The target is an antibiotic biosynthesis monooxygenase domain from bacteria: MKYIFEITIKDGCSEEDYIQAWKNGSTIIQKQEGAQGTKLYKKNGEEGKFIAIASWESKESRDKAMENLKSIDAGVQKILSKHREYGDIEALGNFEEVAKVEPK
The starting binder is an 82-residue minibinder: GRVDVDIERIEKNGKIRYHVYASVQDENGKIYALYMVAEEKSPGEFEVIRSDFEFMPDIDPEERERVVKLVFEKFKEVVKNQ

The predicted pose of the binder on its target:
């Protein structure tokens, strides 16, 4: 299962600051059970545009992980949310693989 | 209920904005996590200009409004005591 969101870097904000904040928050998220890695892709030919693709064992495992990540500690919440200071986030949602073609 | 906030004050282009990272536990034990931005329009007068809830795509508008209000009240309390 893939969870996907798009990012537009805000005017006057640094891509490098966004990437670092995303890495810091993702490091915490990737400790959850069912997390299977995440990647951040910069869009070719368009400045300040990214897509993040996180792999999860299932939608249910991600739902549980997200519930577990809700913390009563604002310091932890800040690490998870800091990337929002530098970019506007649009979630595309959860995607299931329905077909696959291997290379020859 | 419990409200915990981490506040960063940023002054840019003649505007004062507070970036508020918040965790709320309501009276039923439900935990909310959000990022809020409040702008100081004049001394001691604030407006919420953004609120993004983490990990809650299905939060209903009434629930959202209630939680944002709790965070906003805590934010004002913390800022006035500094």
């Amino acid at each position: 299962m893939k969870y996907i969101f798009e990012i537009t870097i805000k005017d006057g904000c640094s891509e490098e600051d966004y990437i670092q904040a995303w890495k810091n928050g993702s490091t915490i998220i990737q400790k959850q059970e069912g997390a299977q890695g995440t990647k951040l892709y910069k869009k070719n030919g368009e400045e300040g545009k990214f897509i993040a693709i996180a792999s999860w064992e299932s939608k249910e495992s991600r739902d549980k992980a997200m519930e577990n990540l809700k913390s009563i500690d604002a310091g932890v919440q800040k690490i998870l949310s800091k990337h929002r200071e530098y970019g506007d986030i649009e979630a595309l949602g959860n995607f299931e693989e329905v077909a696959k073609v291997e290379p020859k | 209920g419990r409200v915990d906030v981490d506040i960063e004050r940023i002054e840019k282009n003649g505007k004062i904005r507070y970036h508020v990272y918040a965790s709320v536990q309501d009276e039923n034990g439900k935990i909310y996590a959000l990022y809020m931005v409040a702008e100081e329009k004049s001394p001691g007068e604030f407006e919420v200009i953004r609120s993004d809830f983490e990990f809650m795509p299905d939060i209903d508008p009434e629930e959202r409004e209630r939680v944002v209000k709790l965070v906003f009240e805590k934010f004002k309390e913390v800022v006035k005591n500094q």

The site is mostly one target helix running from K78 to E85, plus the loop at K70 to D73 and a second loop around K10. It is rich in positive charge (K70, K78, K82, R84, K10), with E85 and D88 as acidic exceptions and a greasy patch at M66, L69 and L80. The starting binder covered it with strands. Its D4, D6 and E8 lined up near A74, K78 and K82, Y21 lay across the middle of the helix, D52 and E54 paired with R84, and F55 filled the greasy patch. Every structure and every binding effect described here came from a prediction model scoring its own modelled interfaces; nothing was measured in a lab. Each round tried one change on the best design so far, which I'll call the reference.

The first round was H19R. H19 sits on the binder's second strand, where it rested against the target's E85. The change was predicted to diminish binding by a wide margin, so the starting design stayed the reference. R19 did form a salt bridge with E85, but it also brought a positive charge close to the target's K82. That repulsion may have cost more than the new pairing returned.

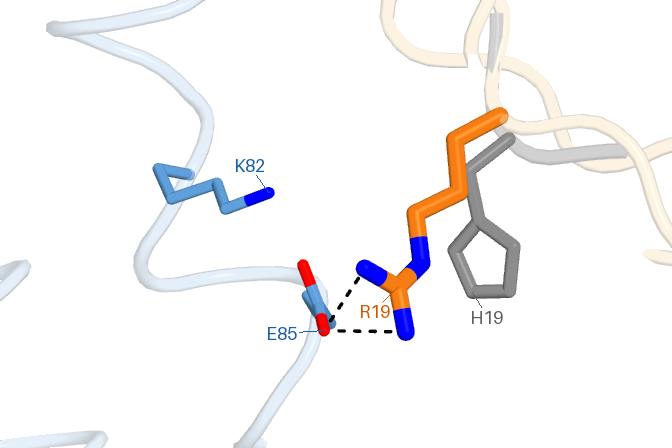
H19R beside target residues K82 and E85, with the old side chain in gray, the new one in orange and the target in blue. Here and below, any dashes link polar atoms that lie close in one sampled model; only those that persist from model to model count as bonds in the text.

Next came F53E, on the fourth strand. F53 came only marginally near the target's R84. E53 underperformed heavily in silico, and the reference was kept. The model could no longer place the binder with confidence. Contacts with the target don't explain this; a charge replacing a large greasy ring may have upset the binder itself.

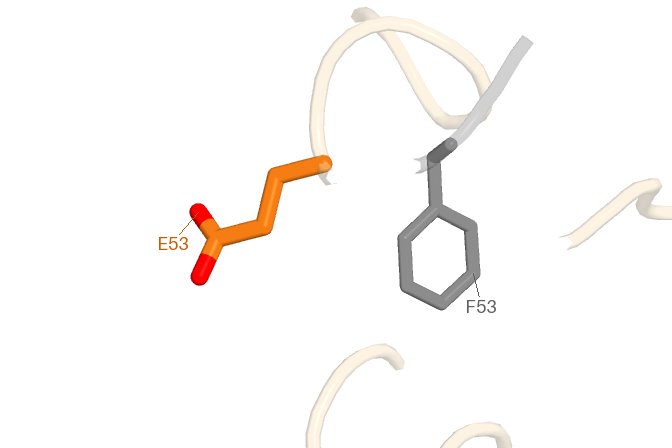
F53E, with the variant laid onto the earlier design's pose and no target residue close enough to be drawn.

The following round tried A33L, on the third strand, where A33 touched the target's Q77. It brought a large predicted loss and was dropped. The whole binder was modelled in a different pose, with L33 now against the target's N24, I28 and I79. The likely reason is size: the original position seems to have had little room for a bigger side chain.

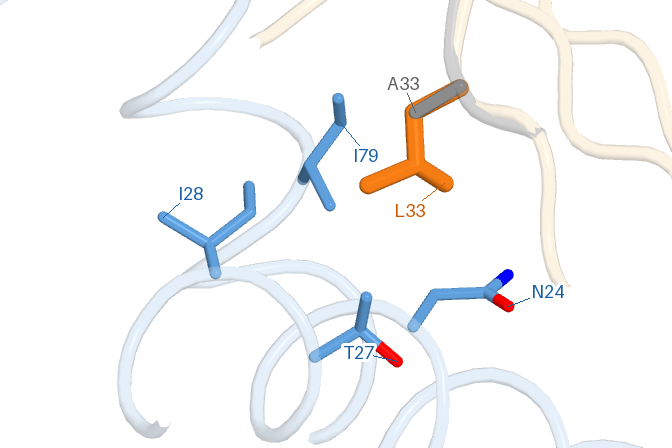
A33L near target residues N24, T27, I28 and I79, with the old binder laid onto the new pose.

F55Y changed the loop residue that sat in the greasy patch, where F55 contacted M66, L69, K70 and L80 of the target. Y55 was predicted to diminish binding severely, so F55 stayed. No trustworthy placement came out of the model. The only difference is one hydroxyl, which suggests that a polar group was poorly suited to such greasy surroundings.

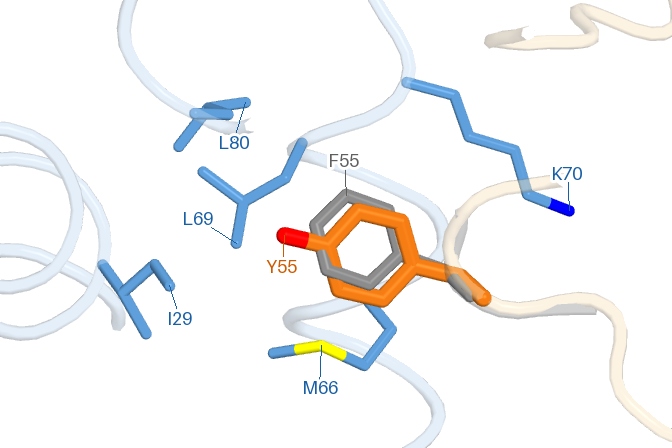
F55Y around target residues I29, M66, L69, K70 and L80, with the variant laid onto the earlier design's pose.

S23Y was a change on the second strand. S23 hydrogen-bonded to the backbone of the target's S71 and lay against I72. The tyrosine underperformed by a long way in silico, leaving the reference as it was. Its predicted placement was unreliable. A small side chain had fitted closely against that loop, and the much larger ring was probably too bulky for it.

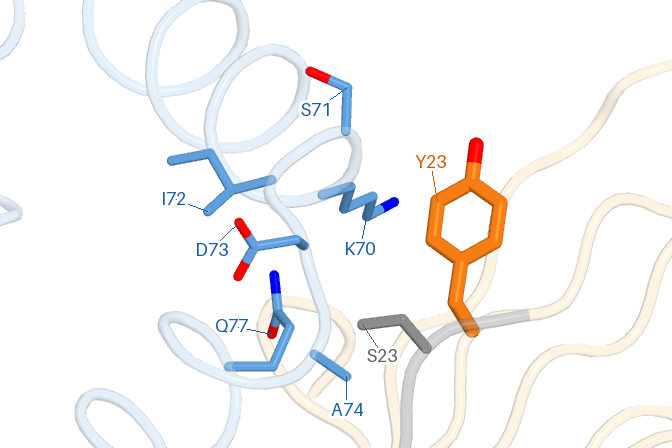
S23Y near target residues K70, S71, I72, D73, A74 and Q77.

K12R was tried at the end of the first strand, where K12 only grazed the target's G12. Predicted binding was essentially unchanged, and the change was not carried forward. R12 made similarly faint contact with G12 and C13 of the target. Both side chains are long and positively charged, which fits the flat result.

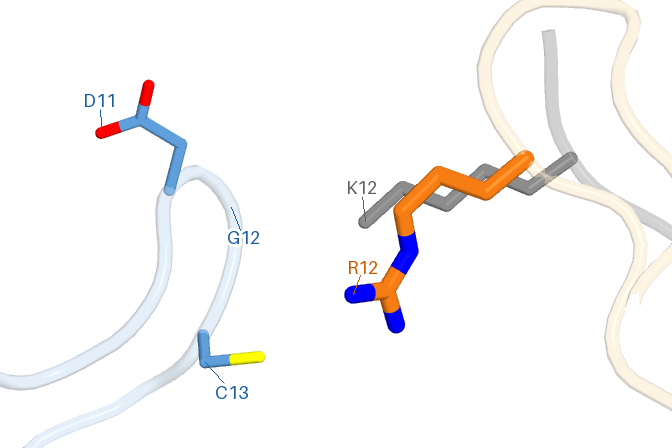
K12R near target residues D11, G12 and C13.

I31E put an acid on the third strand, where I31 lay against the target's K70. This round was also neutral in silico, and I31 was retained. E31 contacted the target's S71 instead. Nearby, the binder's S23 came up against D73 and its A33 against K70, while E8 lost its salt bridge with K78. Those gains and losses may simply have offset each other.

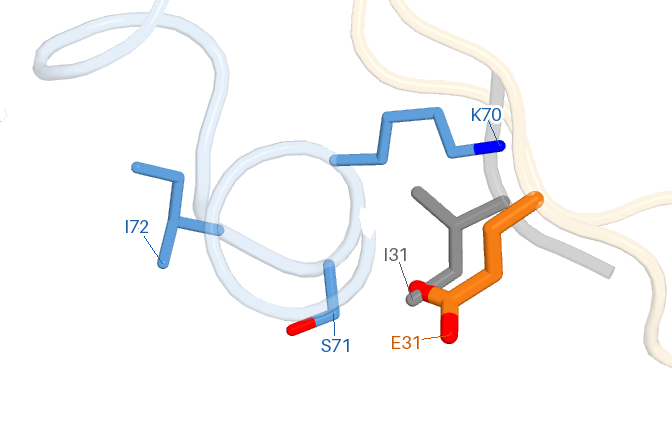
I31E near target residues K70, S71 and I72.

Y35H addressed the third-strand tyrosine that stacked against the target's R84. It was a steep predicted loss, and Y35 stayed. The binder could not be positioned confidently. Histidine is aromatic too, but smaller, so it may have covered R84 less well.

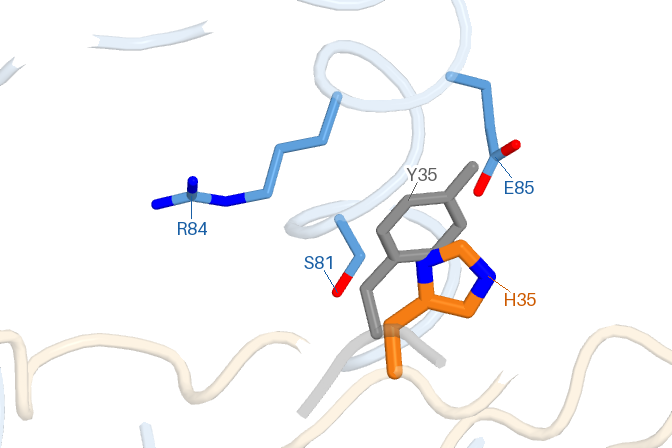
Y35H near target residues S81, R84 and E85.

The same position was then given a flexible polar side chain, Y35Q, against the same reference contact with R84. This change also underperformed heavily and was set aside. Q35 hydrogen-bonded to the target's E85, as did the binder's H19, but Y21 lost its contact with K82 and R50 lost its salt bridge with D88. New hydrogen bonds apparently did not make up for the missing aromatic ring.

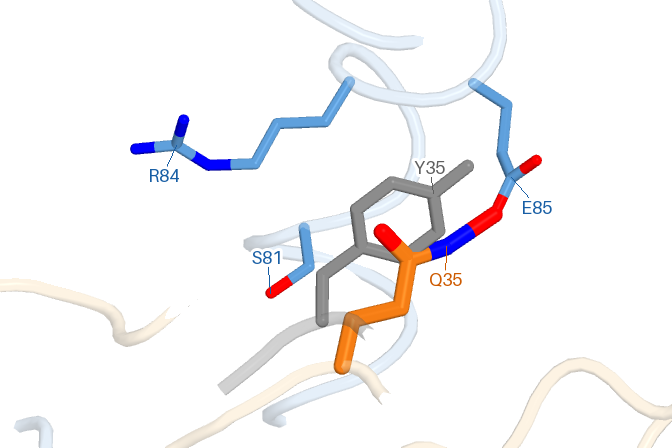
Y35Q near target residues S81, R84 and E85.

Y21D went to the middle of the interface. Y21, on the second strand, touched the target's K78, S81 and K82 and hydrogen-bonded to E85. The aspartate was predicted to diminish binding drastically, so it was discarded. The model gave no dependable placement, despite two lysines nearby. Losing a broad aromatic surface, and setting an acid near E85, is the probable cause.

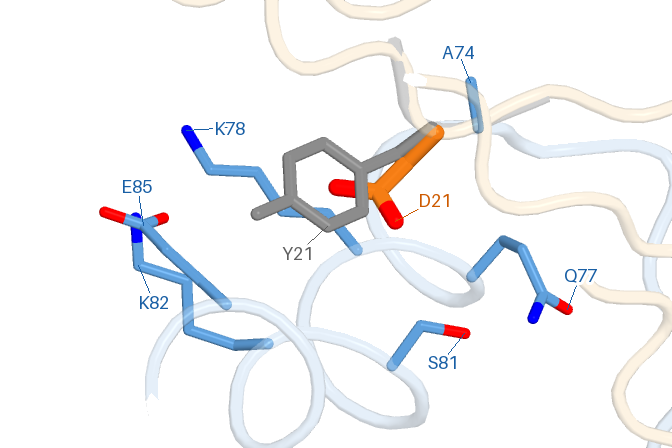
Y21D near target residues A74, Q77, K78, S81, K82 and E85, with the variant laid onto the earlier design's pose.

R50Q was on the fourth strand. R50 had a salt bridge with the target's D88 and a hydrogen bond to the backbone of R84, but it also sat close to the positive charges of K10 and R84. The glutamine outperformed the reference in silico and replaced it, so every later round carried Q50. Q50 kept just one listed contact, a hydrogen bond to the target's K10. Relief from like-charge repulsion probably outweighed the lost salt bridge.

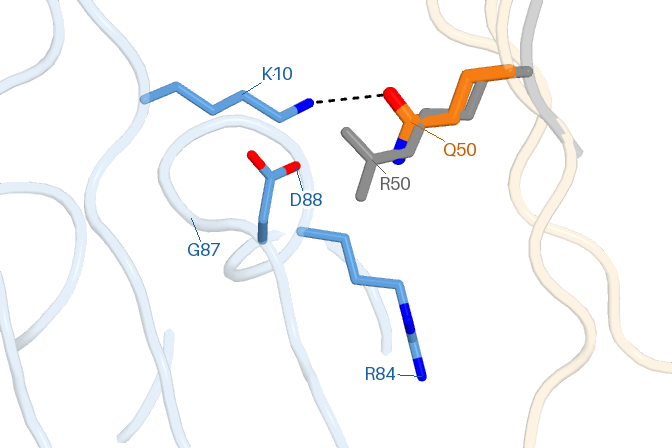
R50Q near target residues K10, R84, G87 and D88.

N13R changed a loop residue that had no steady contact with the target. It gave a large predicted loss against the new reference, and N13 remained. The variant was not placed confidently, and the contacts offer no explanation. One possibility is that an added positive charge was unwelcome with the target's K82 in the neighborhood.

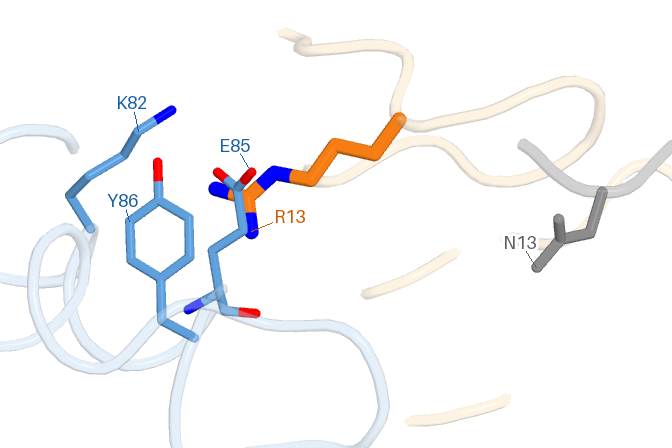
N13R near target residues K82, E85 and Y86, with the variant laid onto the earlier design's pose.

E54D shortened an acid in the loop after the fourth strand. E54 paired with the target's R84, lay against it and hydrogen-bonded to S81. Despite keeping the charge, D54 was far weaker in silico and was rejected. The salt bridge and the hydrogen bond both survived, but the closer contact with R84 was gone, and the binder's M56 came away from K70. The shorter side chain probably reached less well.

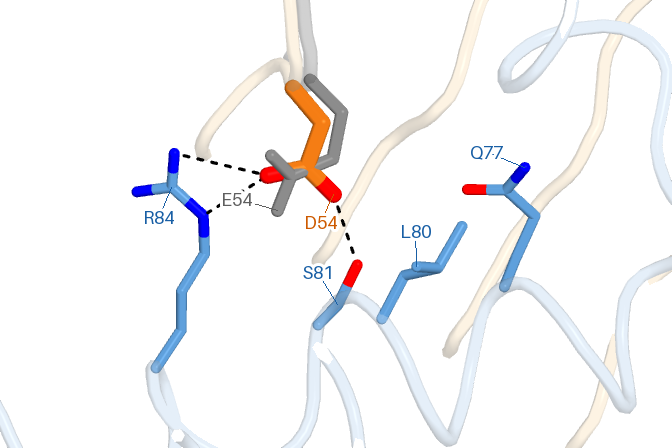
E54D near target residues Q77, L80, S81 and R84.

A22L enlarged a second-strand residue that was only just within reach of the target's Q77. Predicted binding fell sharply, and A22 was kept. The model lost confidence in the placement. So slight a contact can't account for that; the extra bulk may have disturbed the binder's own packing.

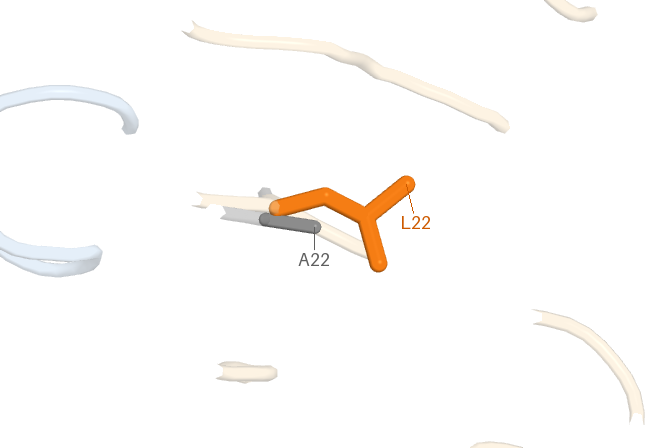
A22L, with the variant laid onto the earlier design's pose and no target residue close enough to be drawn.

D52K reversed a charge on the fourth strand, where D52 formed a salt bridge with the target's R84. The result was a large predicted loss, and D52 stayed. No confident placement emerged. A lysine facing R84 would swap attraction for repulsion, which is a likely reason.

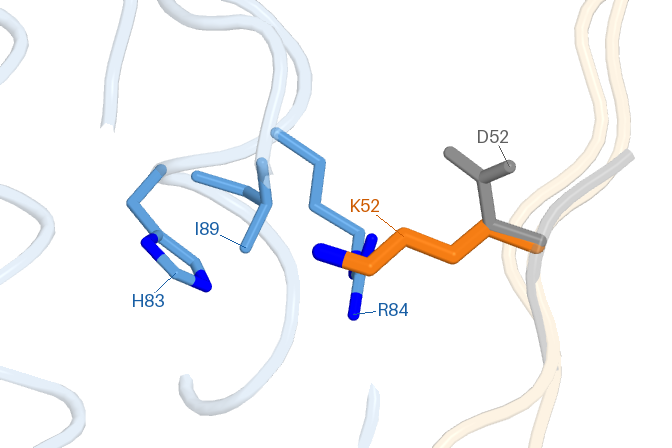
D52K near target residues H83, R84 and I89, with the variant laid onto the earlier design's pose.

Y21W returned to the central second-strand position, where Y21 touched K78, S81 and K82 and hydrogen-bonded to E85. The tryptophan was predicted to boost binding and became the new reference. W21 contacted K78, S81, K82 and E85 of the target and hydrogen-bonded to the backbone of S81, though S23 lost a hydrogen bond to the backbone of I72. The larger aromatic surface probably helped.

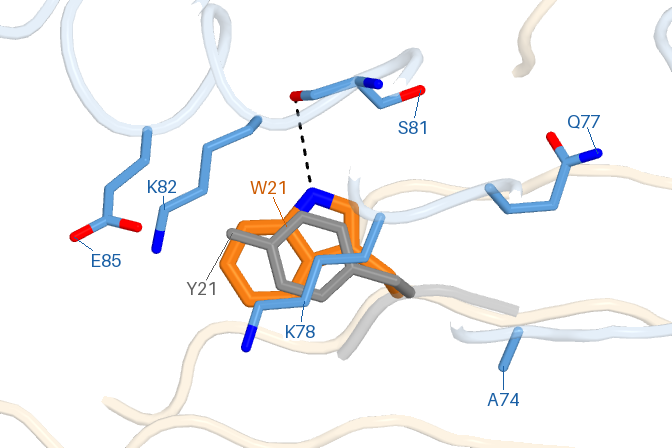
Y21W near target residues A74, Q77, K78, S81, K82 and E85.

That was the last round, and its design was the best overall. It carries two changes from the start, R50Q and Y21W, each a plain predicted gain in its own round and together a large one: GRVDVDIERIEKNGKIRYHVWASVQDENGKIYALYMVAEEKSPGEFEVIQSDFEFMPDIDPEERERVVKLVFEKFKEVVKNQ

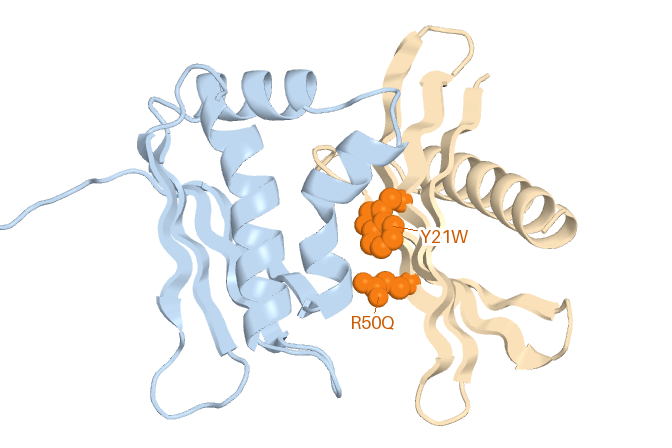
The whole final complex, with the target in pale blue, the binder in pale orange, and the changed residues W21 and Q50 as orange spheres.

So what does this target want from a binder? The predictions favor a broad aromatic residue at position 21, lying across the helix at K78, S81, K82 and E85: tryptophan beat tyrosine, and aspartate failed. Position 35 wants tyrosine against R84, since neither histidine nor glutamine could stand in. Position 55 wants a purely greasy ring for the patch at M66, L69 and L80.

Acids suit the positive stretch of the site, but their length and place matter. D52 and E54 both pair with R84; reversing the first or shortening the second was costly. D4, D6 and E8 sit near A74, K78 and K82 in the final model, but they were never varied, so their value is only inferred from contacts.

Avoid adding positive charge near K10, K82 and R84. Glutamine did better than arginine at position 50, and arginine at 19 lost despite its salt bridge with E85. Keep 23 and 33 small where they meet I72 and Q77, and leave A22, F53 and N13 alone, even though contacts don't explain their sensitivity. Positions 12 and 31 looked tolerant of the single change tried at each, so they are reasonable places to adjust other properties.